Side-chain changes in a nanobody against hydroxymethylpyrimidine pyrophosphatase

The surface in question on hydroxymethylpyrimidine pyrophosphatase is a patch of helices and adjoining loops, mixing charged, polar and nonpolar side chains. Every structure and binding outcome described here was computed, not measured.

Target: MAVLVASDLDRTLIYSAGALALTMPDARAPRLLCVEVHENRPLSYLTETAAQLLTELGDASVFVPTTTRTRKQYERINLPGPAPRYAICANGGHLLVDGVSDADWHGRVLTRLADECAPLDEVRAYLTEHADPVWLRKQRVAEDLFAYLVVERALLPEDWVKSLAVWAENRGWTVSLQGRKIYAVPKPLTKSAAVREVARRTGAELTLAAGDSLLDADLLLAADRGWRPGHGELADAGWAGPAITALPERGVLAGERILREFLKAARKGS

Starting nanobody: QVQLQESGGGLVQPGGSLRLSCAASGTDFTLRPDGWYRQAPGKERELVASIKFSGRTEYAESVEGRFTISRDNVKNTLYLQMNSLKPEDTAMYYCRDRFSDSWGQGTQVTVSS

A model of the two together, with the target as the first chain:
Amino acid sequence: MAVLVASDLDRTLIYSAGALALTMPDARAPRLLCVEVHENRPLSYLTETAAQLLTELGDASVFVPTTTRTRKQYERINLPGPAPRYAICANGGHLLVDGVSDADWHGRVLTRLADECAPLDEVRAYLTEHADPVWLRKQRVAEDLFAYLVVERALLPEDWVKSLAVWAENRGWTVSLQGRKIYAVPKPLTKSAAVREVARRTGAELTLAAGDSLLDADLLLAADRGWRPGHGELADAGWAGPAITALPERGVLAGERILREFLKAARKGS
Amino acid sequence: QVQLQESGGGLVQPGGSLRLSCAASGTDFTLRPDGWYRQAPGKERELVASIKFSGRTEYAESVEGRFTISRDNVKNTLYLQMNSLKPEDTAMYYCRDRFSDSWGQGTQVTVSS
């Protein structure tokens, strides 16, 4: 009987240098482990304690990274501990089984998107027309499933993301701001749908989840227990739910705390 | 209140053709029209044609084969090509955004010999 642990990665378990939030005196700063290098640059970190906890969690549960990252972006991450058998990329668009995307799952996703939301190229055209080069740095398409913008946060008008969300809502799309990225994602493309499929395949009777952004809300609500850090879109909104613990910790130490809570709950539920 | 705006109606002889268009008026880009309805005097409003996000279409039996619904997703404009028009097609034609349950003001189509 497996305990399933489905967790977002960026700003939940792993952190860029800018997201670390090391506010303690230098003498008490944690030792950091780099888990992502790209083009000779270190991109993502967790604490050495978090690495130990994640290794233990991988032995105590079915740990499932559950990320908006594309498959290529996910593959850059070298997580400590046993390699997860299941991983969810592209916000649920790809279910990796031993590193290989499950074609049946992906086909079911494509069918549902075609029926339930406006086509990707309609959203792309809107973004191209309405995003301002003053703050826009990149416009990207992820896995032919959704789009995101890389932006200069300091220059981004406060209401622009809200206006985009209103436009997108009527087209079956959700908008989420995570760090310096604005995601536009089809509503039927969810982390919870993919995690539910893994739970079915593994026979898991207990599901634990963590995440920091609007795109994690469906997963957190669907899980038996959830945790969100003290930072991110959900924390900024004061978002809450009955089985969801709002942690006070911010930055990389929130990731460590989430892993402690996962391990505690997984060992009690097994 | 922001509304959908229909155009392209008018007077036409039986057997003729018309093309209706529907777009959001003003600057309200949130509306997304996806269906045509019609209402003849003294009758209930009825679905004429709809188009799903996928591009799949549905038609009332009375118009199938004669009418074609289509949509320009980039311009956010809904169309109804009406061919082989009959006097029974005479009605006020409305476009609708089913997602927000928003309607246009209508455009009159009159088919008379």

Numbering is sequential along each chain, without an antibody scheme. All changes were in the nanobody, and each mutant was built on and compared with the baseline, the best design up to then. The first baseline was the starting nanobody, which had no reliably modelled binding mode.

Mutant 1. S to Y at position 54, in CDR2, was predicted to be deleterious. Neither version could be placed reliably on the target, so contacts offered no explanation.

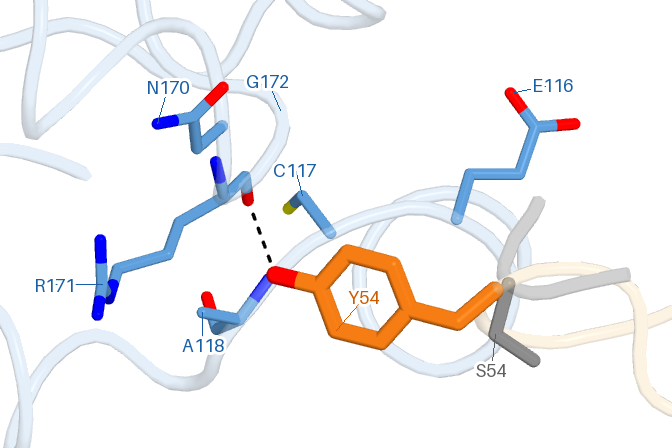
S to Y at position 54 near target E116, C117 and N170, with the old binder laid onto the new pose (old side chain gray, new one orange, target residues blue). These views use one predicted model apiece and draw its polar contacts as dashes; a bond that most other predictions lack is treated as absent in the text.

Mutant 2. T to A at position 30, in CDR1, came out ahead in the prediction and became the baseline. A defined complex now appeared, with A30 against the target's V166 and its backbone hydrogen-bonded to the target's N170 and R171. Dropping threonine's branched side chain may have let the loop approach closely enough for those bonds.

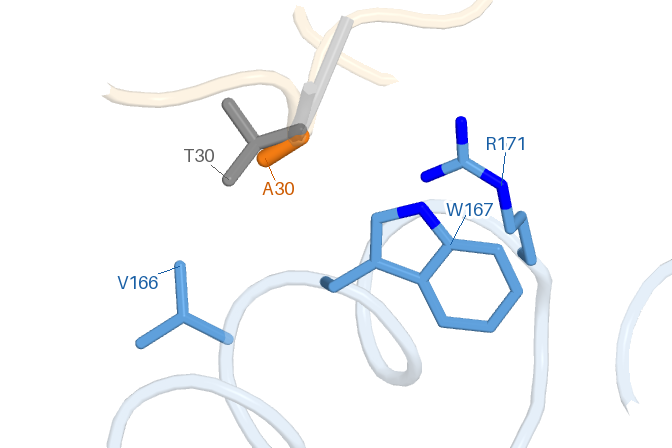
T to A at position 30, with target V166, W167 and R171.

Mutant 3. Combining A to Y at position 30 with S to T at position 54 was predicted to be strongly deleterious. The model no longer settled on a placement, leaving no support for A30's contacts or S54's backbone bond to the target's A114. A tyrosine ring plausibly crowded the space alanine had filled, though the threonine may have contributed.

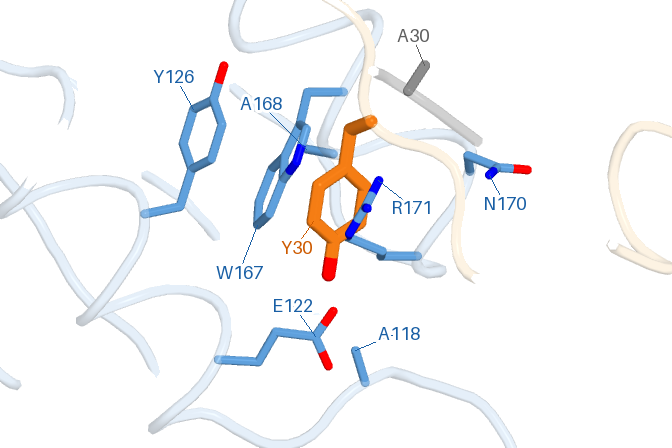
A to Y at position 30, overlaid on the earlier pose, with target W167, N170 and R171.

Mutant 4. With R to Y at position 32, in CDR1, the design came out far behind in the prediction. R32 had formed a salt bridge with the target's E122 while lying against the target's R171, despite their like charges. Tyrosine could not supply that positive charge, which probably explains why the binding mode became uncertain.

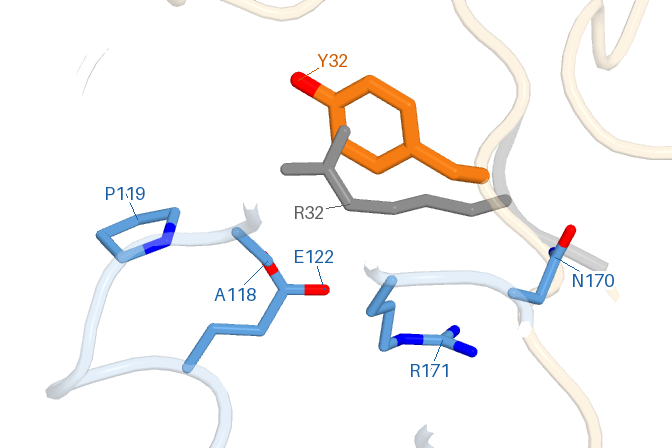
R to Y at position 32, overlaid on the earlier pose, with target E122 and R171.

Mutant 5. S to D at position 54 plus F to L at position 99, in CDR3, was predicted to be beneficial, and both were carried forward. D54 still touched the target's A114, but lost serine's backbone bond and brought a negative charge near the target's D115. L99 kept phenylalanine's contact with the target's N170 but not with E169. These contacts did not explain the gain, and neither change could be credited alone.

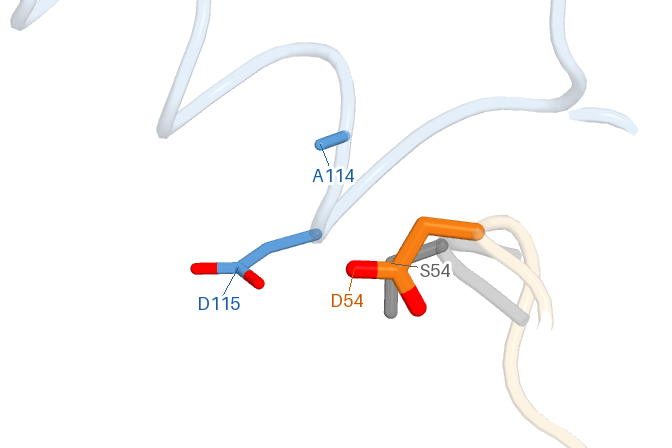
S to D at position 54, with target A114 and D115.

Mutant 6. F to Y at position 53, in CDR2, and D to N at position 97, in CDR3, together came out far behind in the prediction. F53 had rested across the target's E116, C117, A118 and R171, and D97 had hydrogen-bonded to the target's N170. The mutant had no dependable placement. The added hydroxyl, the lost charge or both could have been responsible.

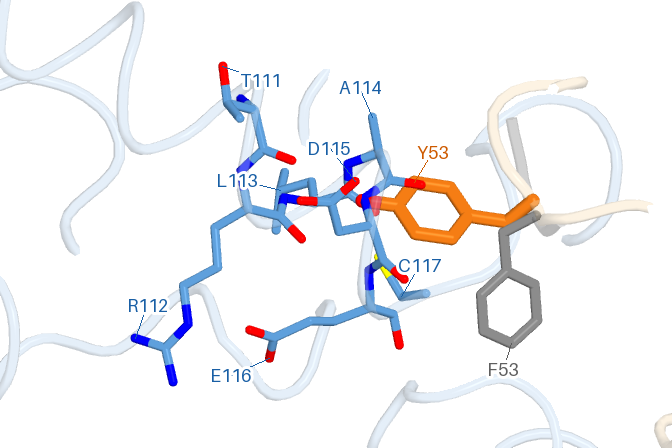
F to Y at position 53, overlaid on the earlier pose, with target D115, E116 and C117.

Mutant 7. The prediction put S to L at position 100, in CDR3, ahead, making it the new baseline. Serine had only grazed the target's N170, whereas leucine sat firmly against it, probably covering more surface. The close approach between the nanobody's D54 and the target's D115 also disappeared, which may have eased repulsion.

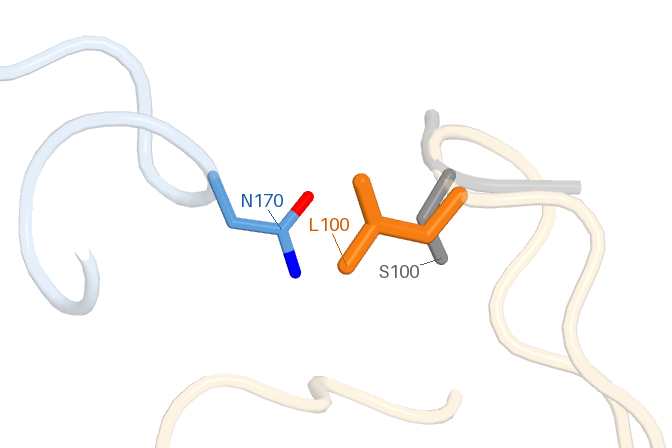
S to L at position 100, with target N170.

Mutant 8. F to R at position 29, in CDR1, along with L to G at position 99 was predicted to be strongly beneficial, and both joined the baseline. The backbone at 29 kept its hydrogen bond to the target's R171 but lost the one to W167. Glycine made only faint contact with the target's N170, where leucine had pressed against it. Fewer contacts cannot readily explain a large gain. A more polar side chain at 29 or a more flexible CDR3 might have helped.

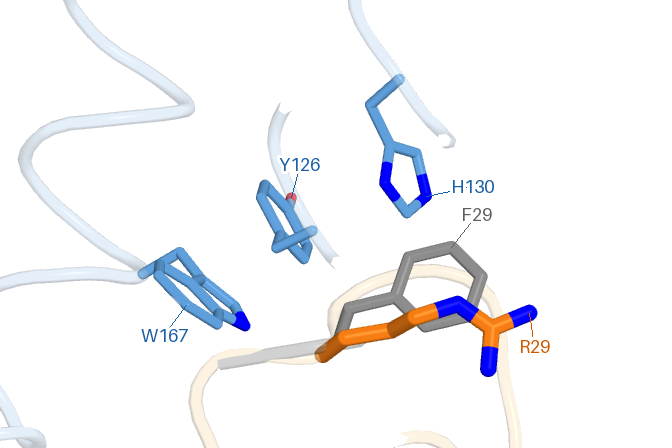
F to R at position 29, with target Y126, H130 and W167.

Mutant 9. R to D at position 32 and F to A at position 53 left the design far behind in the prediction. No trustworthy complex emerged. Aspartate put a negative charge where arginine had paired with the target's E122, and alanine removed the ring that had covered the target's E116 to A118. Either could have been enough.

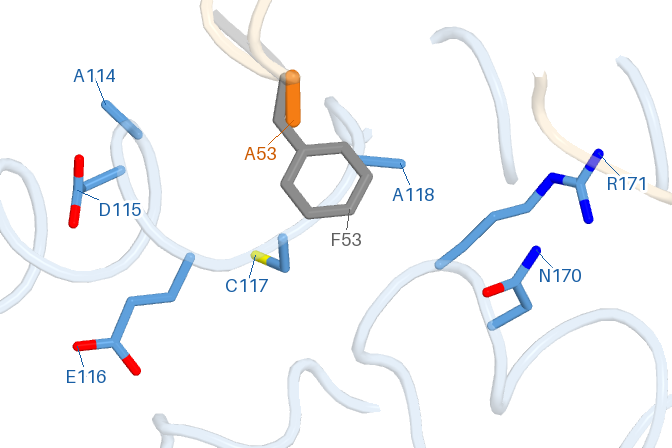
F to A at position 53, overlaid on the earlier pose, with target E116, C117, A118 and R171.

Mutant 10. F to Y at position 53, this time with L to F at position 100, was predicted to be strongly deleterious. Y53 kept phenylalanine's contacts and added a hydrogen bond to the backbone of the target's N170, while F100 met N170 as leucine had. The contacts did not account for the drop. Both mutants carrying Y53 fared badly, which casts suspicion on the hydroxyl, but each had a second change.

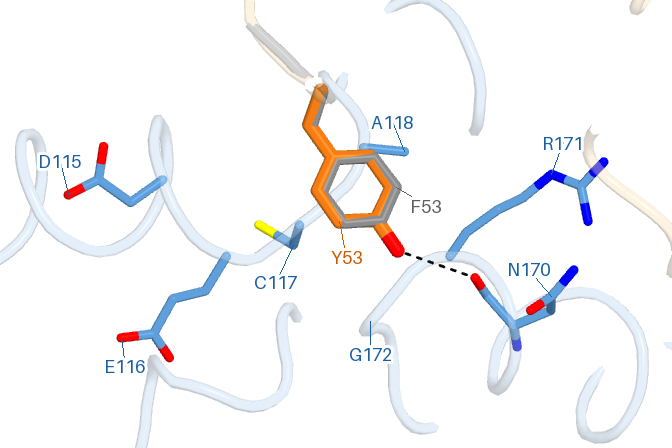
F to Y at position 53, with target E116, C117, A118, N170 and R171.

Mutant 11. R to K at position 29 was predicted to be neutral, so the baseline kept arginine. Lysine exchanged the backbone bond to the target's R171 for one to W167 and added a hydrogen bond to the target's H130. Either long, basic side chain seemed to suit this spot.

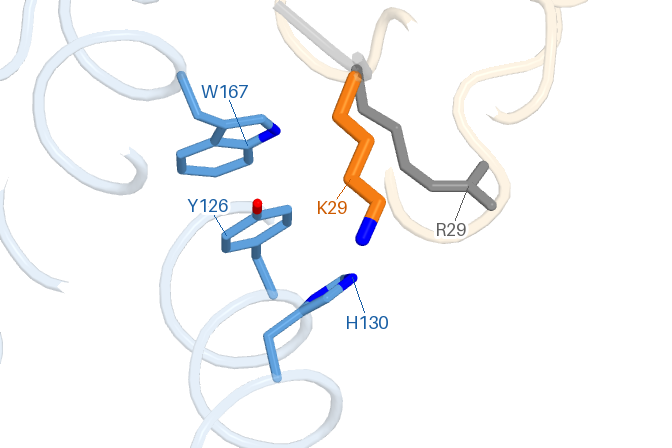
R to K at position 29, with target Y126, H130 and W167.

Mutant 12. Pairing R to F at position 32 with G to R at position 99 came out far behind in the prediction. The binding mode became unclear. Phenylalanine could not replace the salt bridge to the target's E122, and a large charged residue where glycine had skimmed the target's N170 may have added to the cost.

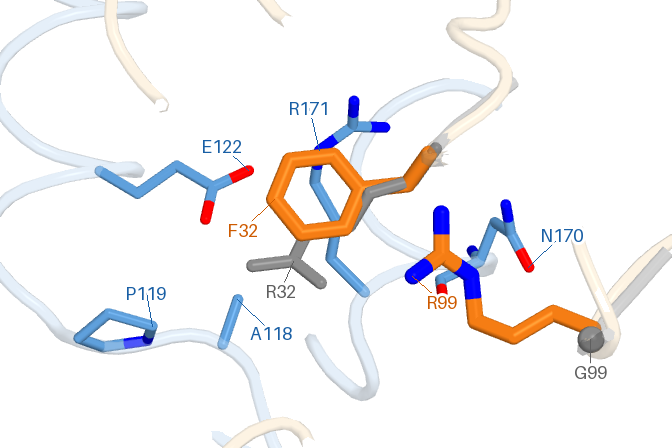
R to F at position 32 and G to R at position 99, overlaid on the earlier pose, with target E122, N170 and R171.

Mutant 13. L to D at position 31, in CDR1, and R to T at position 56, in CDR2, were jointly predicted to be strongly deleterious. L31's backbone had bonded to the target's R171, and R56 had formed a salt bridge with the target's D115. The mutant could not be positioned with confidence. Threonine removed the charge pairing, and aspartate may have disturbed the shape of CDR1.

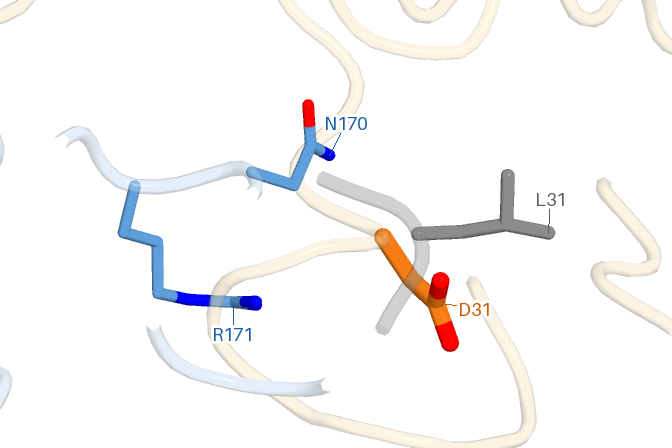
L to D at position 31, overlaid on the earlier pose, with target N170 and R171.

Mutant 14. R to F at position 29 with D to E at position 97 came out far behind in the prediction. The nanobody shifted on the target. F29 lost the backbone bond to the target's R171 and only brushed Y126, W167 and R171, while E97 still bonded to the target's N170. Earlier baselines had made that backbone bond with F29, so the longer glutamate may have had a part in the shift.

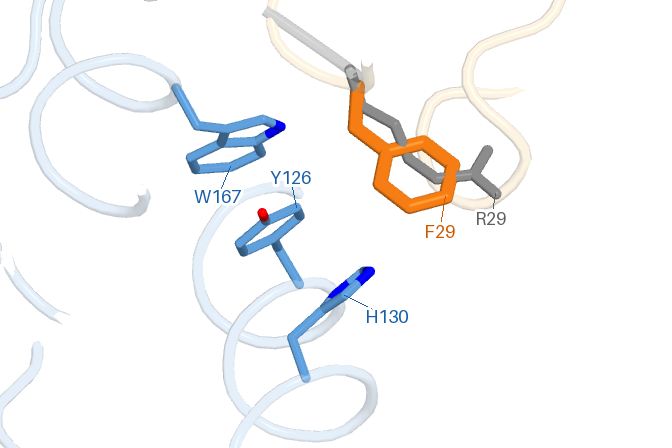
R to F at position 29, with target Y126, H130 and W167.

Mutant 15. L to Y at position 31 plus R to I at position 32 was predicted to be strongly deleterious. As with every other replacement of R32, no reliable placement remained. Isoleucine could not pair with the target's E122, and the bulkier Y31 may also have upset the backbone bond to the target's R171.

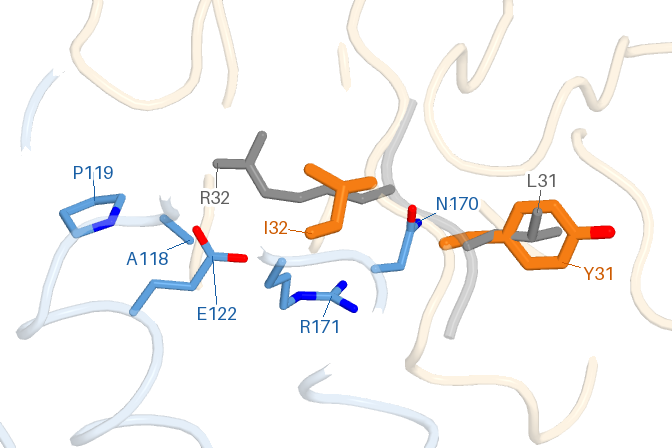
R to I at position 32 and L to Y at position 31, overlaid on the earlier pose, with target E122, N170 and R171.

The best design overall was mutant 8, carrying R29, A30, D54, G99 and L100. It came out far ahead of the start in the prediction, with a confidently modelled interface.

Final nanobody: QVQLQESGGGLVQPGGSLRLSCAASGTDRALRPDGWYRQAPGKERELVASIKFDGRTEYAESVEGRFTISRDNVKNTLYLQMNSLKPEDTAMYYCRDRGLDSWGQGTQVTVSS

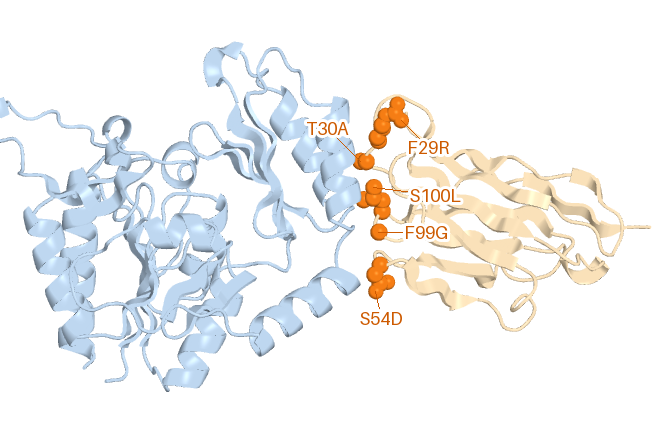
The final complex, with the target pale blue, the nanobody pale orange and side chains that differ from the start as orange spheres.

For this target, the predictions favored a CDR1 whose backbone at 29 to 31 bonded to the target's R171, with arginine or lysine at 29, a small alanine at 30 and leucine retained at 31. They favored R32 and framework R71 paired with the target's E122, and R56 paired with its D115. F53 covered the target's E116 to A118, D54 touched its A114, and framework N73 and V74 rested on its E122 and A125. In CDR3, the preferred set was D97 bonding to the target's N170, L100 against that same residue, and glycine at 99.

The clearest thing to avoid was losing arginine at 32. The predictions also went against bulk at 30 and substitutions at 31, 53, 56 and 97, though those were tried only in pairs, so their individual costs remained uncertain.